The starting design is a 114-residue nanobody directed at a protein from an uncultured bacterium, listed as extrachromosomal DNA RGI00528. It sits against a surface of helices and strands, with CDR2 doing most of the gripping. Every structure and outcome here is computed, and none has been tested in the lab.

Target: MKMEFIFDEEKLKQEGYTADACLNVIRKHFAKFNSPTIRETRQGFFEGAENDRGAFGSTTFLPHTKWFLKVIKEWYWYVDEGDGEGEQKEDGLKAFYEVKTGVY

Starting nanobody: QVQLVESGGGLVQAEGSLRLSCLVSGDVDNIFMVGWYRQAPGKQREFVARILLFGKIRYADSVRGRFTISKDNSKKTLYLQMGSLQPEDTAVYYCRLSSSGEYWGQGTQVTVSS

Numbering runs sequentially along each chain, not by an antibody scheme. The binder's Phe32, Leu53 and Phe54 cover a largely hydrophobic patch around the target's Trp77 and Ala95. Beside it, binder Arg50 and Lys56 form salt bridges with target Glu90, while framework residues Tyr37 and Phe47 meet the target loop carrying Glu81 and Asp83. CDR3 lies by target Arg53. This design is the first baseline, and each mutant is built on and compared with the baseline of the moment.

With Asn30Gln + Arg58His + Ser98Val, predicted binding is reduced. Binder Asn30 had rested against target Ser58, Ser98 only grazed target Arg53, and Arg58 had no stable partner. The mutant cannot be placed reliably, so no single replacement can be blamed.

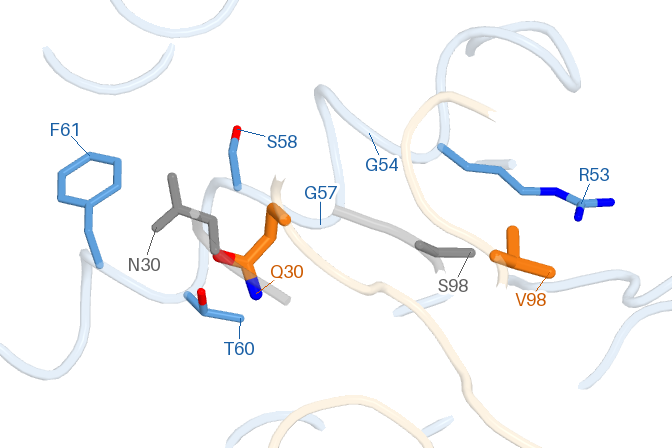
Asn30Gln and Ser98Val near target Arg53, Gly54 and Ser58, with old side chains in gray, new ones in orange and target residues in blue. Here and below, any dashes link polar atoms that lie close in one sampled model; some don't hold up in repeat predictions, and the text doesn't count them.

Leu53Ile leaves predicted binding essentially unchanged. Leucine touches target Trp77 and Ala95, whereas isoleucine keeps only Trp77. In this pose either hydrophobic shape seems to serve, and the baseline keeps leucine.

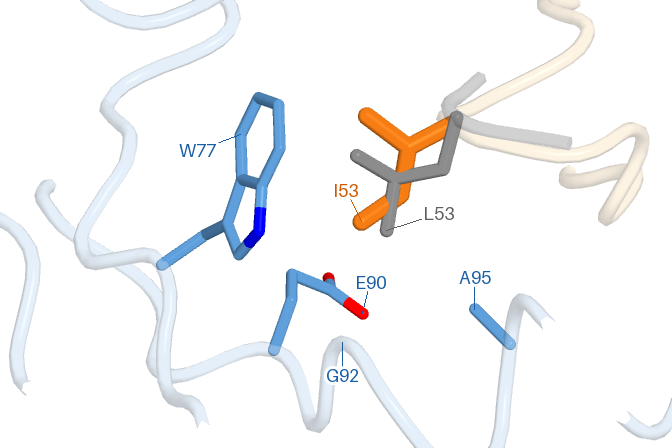
Leu53Ile with target Trp77, Glu90, Gly92 and Ala95.

Phe32Leu + Gly55Pro + Gly101Pro reduces predicted binding and yields no dependable pose. The binder's Phe32 ring had lain against target Arg53, Gly57 and Trp77, while both glycines made little or no contact. Losing the ring could matter, as could forcing proline's restricted backbone into two loops.

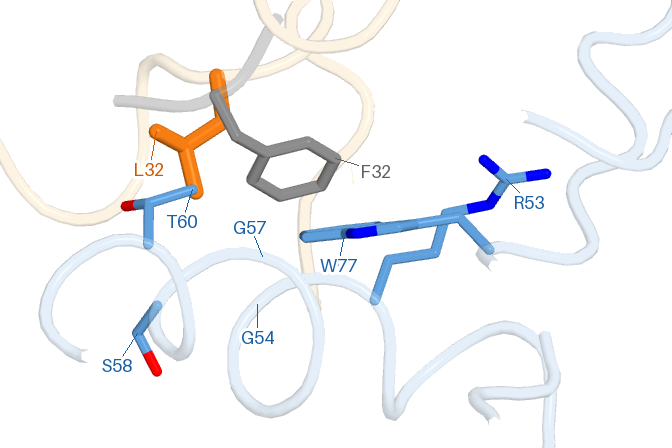
Phe32Leu among target Arg53, Gly57 and Trp77.

For Arg58Ser + Ser98Met + Ser100Asn, predicted binding is also reduced, with the placement uncertain. Binder Ser98 and Ser100 had merely brushed target Arg53 and Gly54, respectively, and Arg58 was unengaged. Such light contacts do not explain the loss.

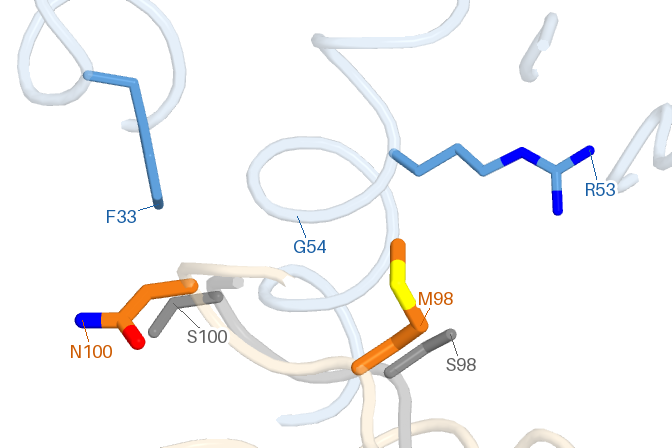
Ser98Met and Ser100Asn beside target Phe33, Arg53 and Gly54.

Phe54Ile greatly improves predicted binding. The phenylalanine had spread over target Thr60, Pro63, Trp75, Ala95, Phe96 and Val99. Isoleucine gives up Pro63 and Val99 but reaches Trp77, and the whole pose shifts. Binder Phe32 trades target Gly57 for Met1 and Val79, Asn30 moves from target Ser58 to Gly54, and Leu53 leaves target Trp77. A compact branched side chain probably lets the nanobody settle in a way the ring prevented. This mutant becomes the baseline.

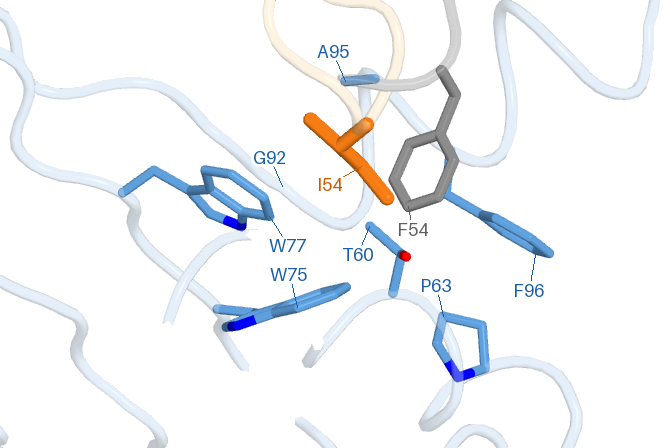
Phe54Ile with target Thr60, Trp75, Trp77, Ala95 and Phe96.

Arg58Gln reduces predicted binding. In the new baseline, binder Arg58 lies against target Gln88 and forms salt bridges with Glu81 and Asp83. Glutamine offers a hydrogen bond to Gln88 but no charge for the acidic loop. The pose moves, and binder Tyr37 loses its hydrogen bond to the backbone of target Glu81. The positive charge appears to help anchor this side of the interface.

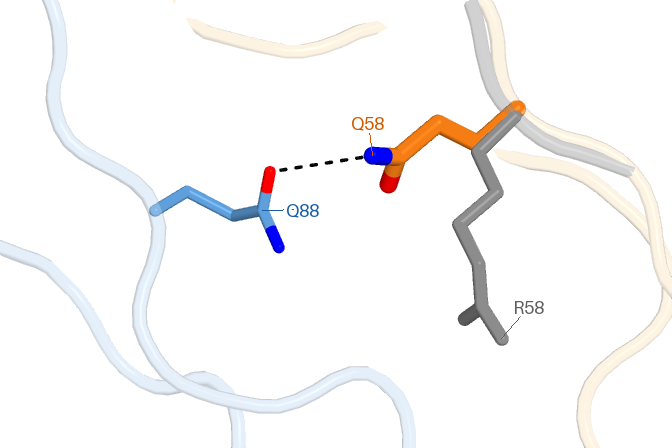
Arg58Gln near target Gln88, with the old binder laid onto the new pose.

With Leu52Phe + Leu53Ala + Arg58Ile, predicted binding is sharply reduced and no trustworthy pose emerges. Binder Leu52 had fitted against target Val79 and Glu90, and Leu53 against target Gly57 and Thr60. Enlarging one, trimming the other and removing the Arg58 salt bridges could each contribute.

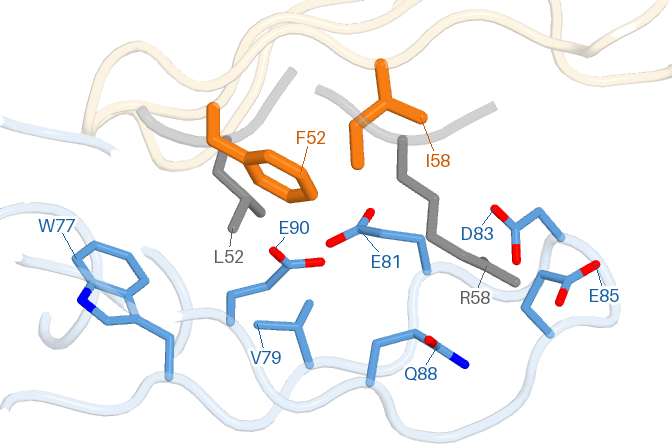
Leu52Phe and Arg58Ile with target Val79, Glu81, Asp83, Gln88 and Glu90.

Leu52Tyr + Ser98Asp + Ser100Ala likewise reduces predicted binding greatly, leaving the arrangement unresolved. It puts a ring where leucine met target Val79 and Glu90, replaces the serine now hydrogen-bonded to target Arg53, and alters a light touch on target Asn51 and Gly54. Aspartate might look a natural partner for Arg53, but this combination cannot tell us whether it is.

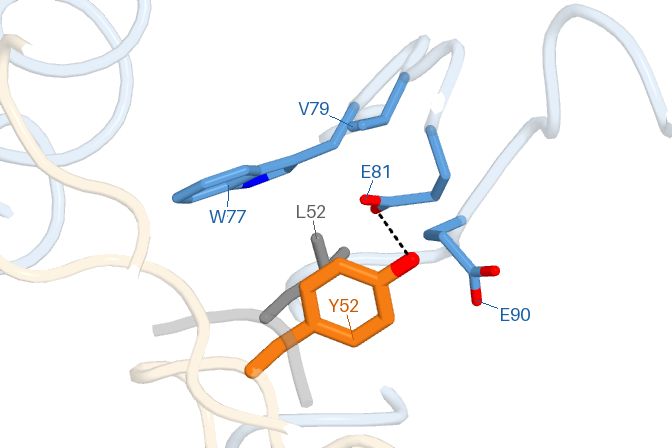
Leu52Tyr near target Trp77, Val79, Glu81 and Glu90.

Leu53Ile, now made alongside Ile54, improves predicted binding. Isoleucine keeps the leucine's contacts with target Gly57 and Thr60 and adds Trp77. Elsewhere, binder Asn30 regains target Ser58 and Arg96 pairs with target Glu50, although Ile54 loses target Thr60 and Lys56 comes near the like-charged target Lys94. The same replacement was neutral earlier, so its value seems to depend on the pose that came with Ile54. It is carried into the baseline.

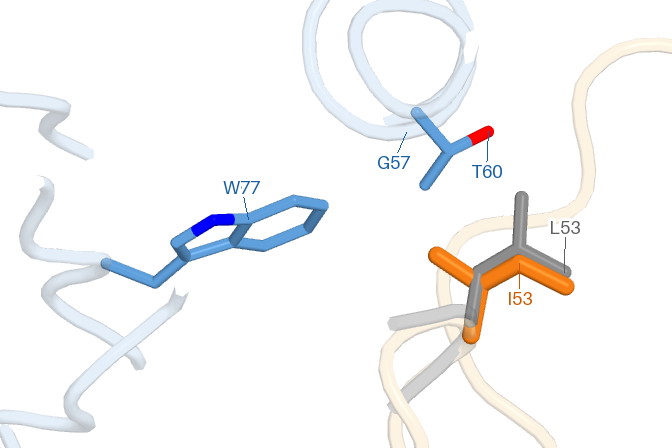
Leu53Ile with target Gly57, Thr60 and Trp77.

Ile54Tyr + Lys56Val + Ser100His gives reduced predicted binding. Tyrosine touches more of the hydrophobic patch than isoleucine did and hydrogen-bonds to the backbone of target Thr60, while histidine reaches target Phe33, Gly54 and Ala55. However, valine cannot keep the lysine's salt bridge to target Glu98, and binder Phe32 loses target Trp77. The new contacts evidently do not outweigh the costs.

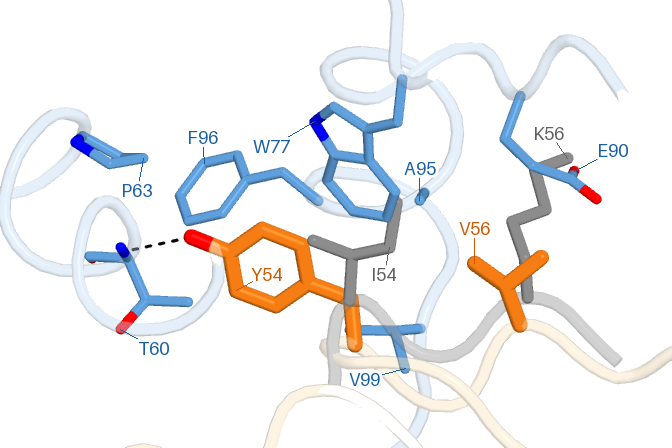
Ile54Tyr and Lys56Val with target Thr60, Trp77, Glu90, Ala95 and Phe96.

When Ile54Tyr is made alone, predicted binding is strongly reduced. The tyrosine again bonds to the backbone of target Thr60 and touches Ala95, Phe96 and Val99, but it lacks the isoleucine's contact with Trp77. Binder Phe32 and Leu52 both lose target Val79, and Asn30 loses target Gly54. Together with the original phenylalanine, this suggests that a ring here makes local contacts at its neighbors' expense. The milder loss in the previous mutant hints that Lys56Val, Ser100His or both partly compensated.

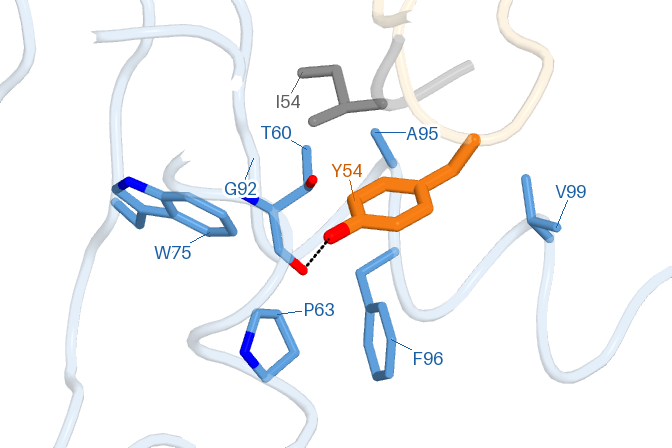
Ile54Tyr with target Thr60, Ala95, Phe96 and Val99.

Arg96Met + Ser100His + Glu102Asp improves predicted binding. Binder Arg96 had a salt bridge to target Glu50 but also sat near the positive target Arg53; methionine has neither interaction and makes no lasting contact. Histidine rests against target Phe33 and Gly54, where serine had only skimmed the surface. Aspartate, like the glutamate before it, remains close to the negative target Glu50. Relief of repulsion and the added packing are both plausible reasons, but neither is isolated. All three replacements join the baseline.

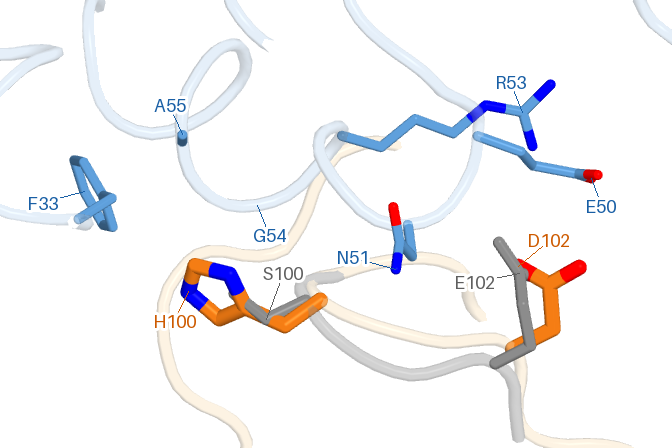
Ser100His and Glu102Asp near target Phe33, Glu50, Arg53 and Gly54.

Leu52Tyr on its own leaves predicted binding much reduced. Tyrosine still touches target Val79 but exchanges Glu90 for Glu81. Binder Arg50 gains a salt bridge to target Asp83, yet Tyr37 loses its hydrogen bond to the Glu81 backbone and Phe47 loses both Glu81 and Asp83. The larger side chain seems to displace the acidic loop from the framework, which may also help explain the earlier mutants with a ring here.

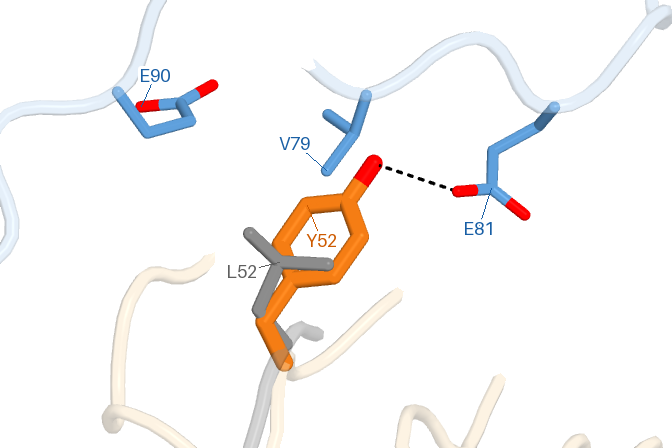
Leu52Tyr with target Val79, Glu81 and Glu90.

After Asp102Ile, predicted binding is about unchanged. Isoleucine replaces a like-charge encounter with target Glu50 by a simple packing contact. That sounds favorable, but the repulsion apparently costs little, or the replacement has an offsetting cost. The baseline retains aspartate.

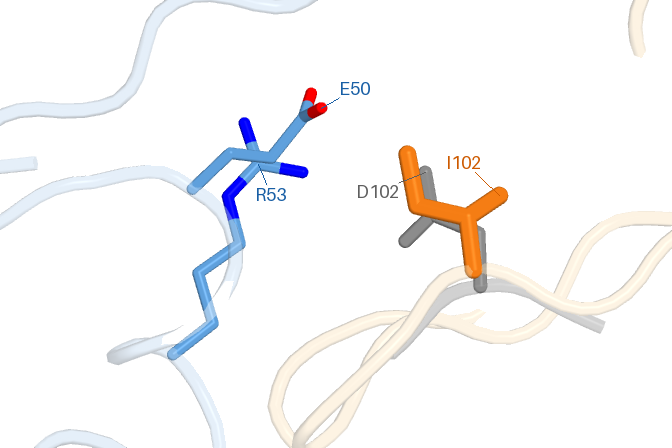
Asp102Ile beside target Glu50 and Arg53.

Gly55Val reduces predicted binding severely, and the mutant has no credible pose. The binder's glycine only just reaches target Val99, so little direct contact is at stake. More likely the CDR2 turn needs backbone angles that glycine allows, or there is no room for a side chain. Either reading also fits the earlier mutant containing Gly55Pro.

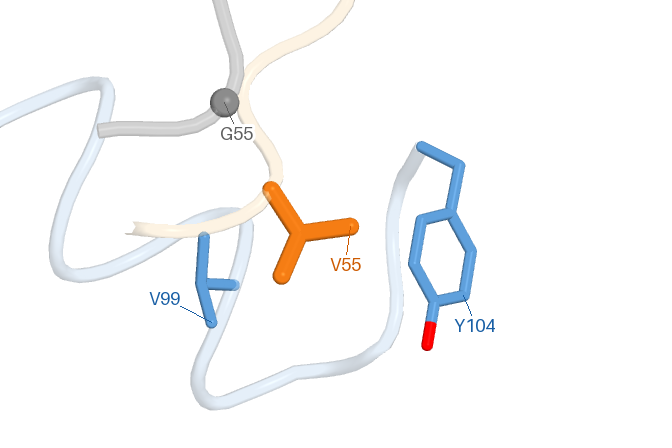
Gly55Val near target Val99 and Tyr104.

With Ile53Tyr + Ser98Gly + Asp102Gly, predicted binding is heavily reduced, again without a reliable placement. A bulky ring replaces the isoleucine that fitted against target Thr60 and Trp77, the serine hydroxyl beside target Arg53 disappears, and two glycines may loosen CDR3. Their separate effects cannot be told apart.

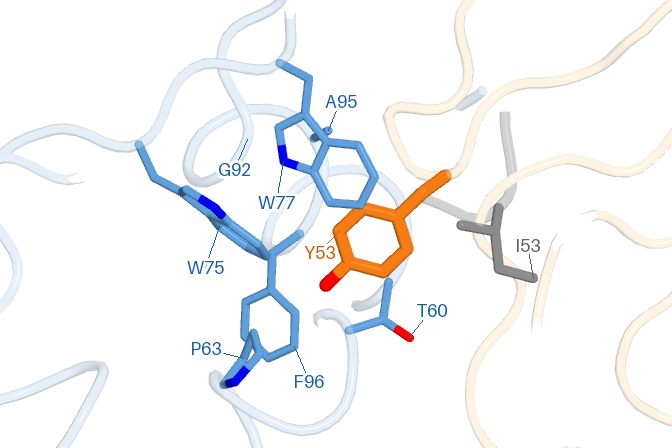
Ile53Tyr with target Thr60, Trp75, Trp77 and Ala95.

The best design overall carries Leu53Ile + Phe54Ile + Arg96Met + Ser100His + Glu102Asp. Its predicted binding is greatly improved over the start, and its interface is modelled with confidence.

Final nanobody: QVQLVESGGGLVQAEGSLRLSCLVSGDVDNIFMVGWYRQAPGKQREFVARILIIGKIRYADSVRGRFTISKDNSKKTLYLQMGSLQPEDTAVYYCMLSSHGDYWGQGTQVTVSS

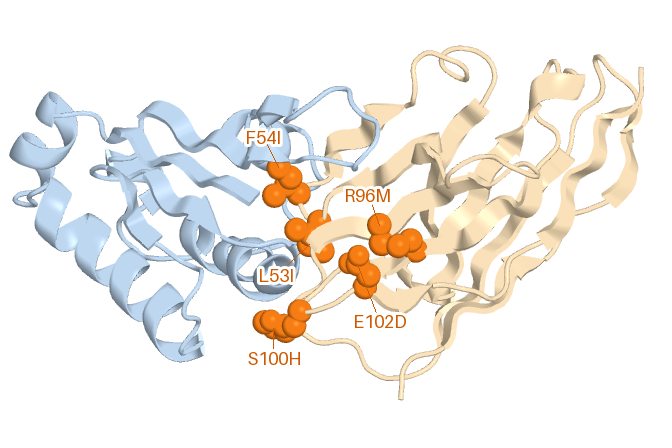
The whole final complex, with the target in pale blue, the binder in pale orange and the side chains that differ from the start as orange spheres.

For this target, the predictions favor compact hydrophobic side chains in CDR2: isoleucine at binder positions 53 and 54 around target Trp77, and leucine at 52 against target Val79 and Glu90, with glycine kept at 55. Binder Phe32 adjoins this core, though it was never replaced alone. The acidic side of the target is met by positive residues. Binder Arg58, the best supported, pairs with target Glu81 and Asp83, Arg50 with Glu81 and Glu90, and Lys56 with Glu98, while binder Tyr37 and Phe47 hold the same acidic loop.

In CDR3, the favored arrangement has Ser98 hydrogen-bonded to target Arg53, the Ser99 backbone bonded to that of target Gly54, and His100 against target Phe33, accompanied by a neutral Met96. Position 102 accepts aspartate or isoleucine. The predictions argue against aromatic rings at binder positions 52 and 54, valine or probably proline at 55, and removing the charge at 58. Above all, they disfavor side chains that gain contacts of their own while loosening those around them.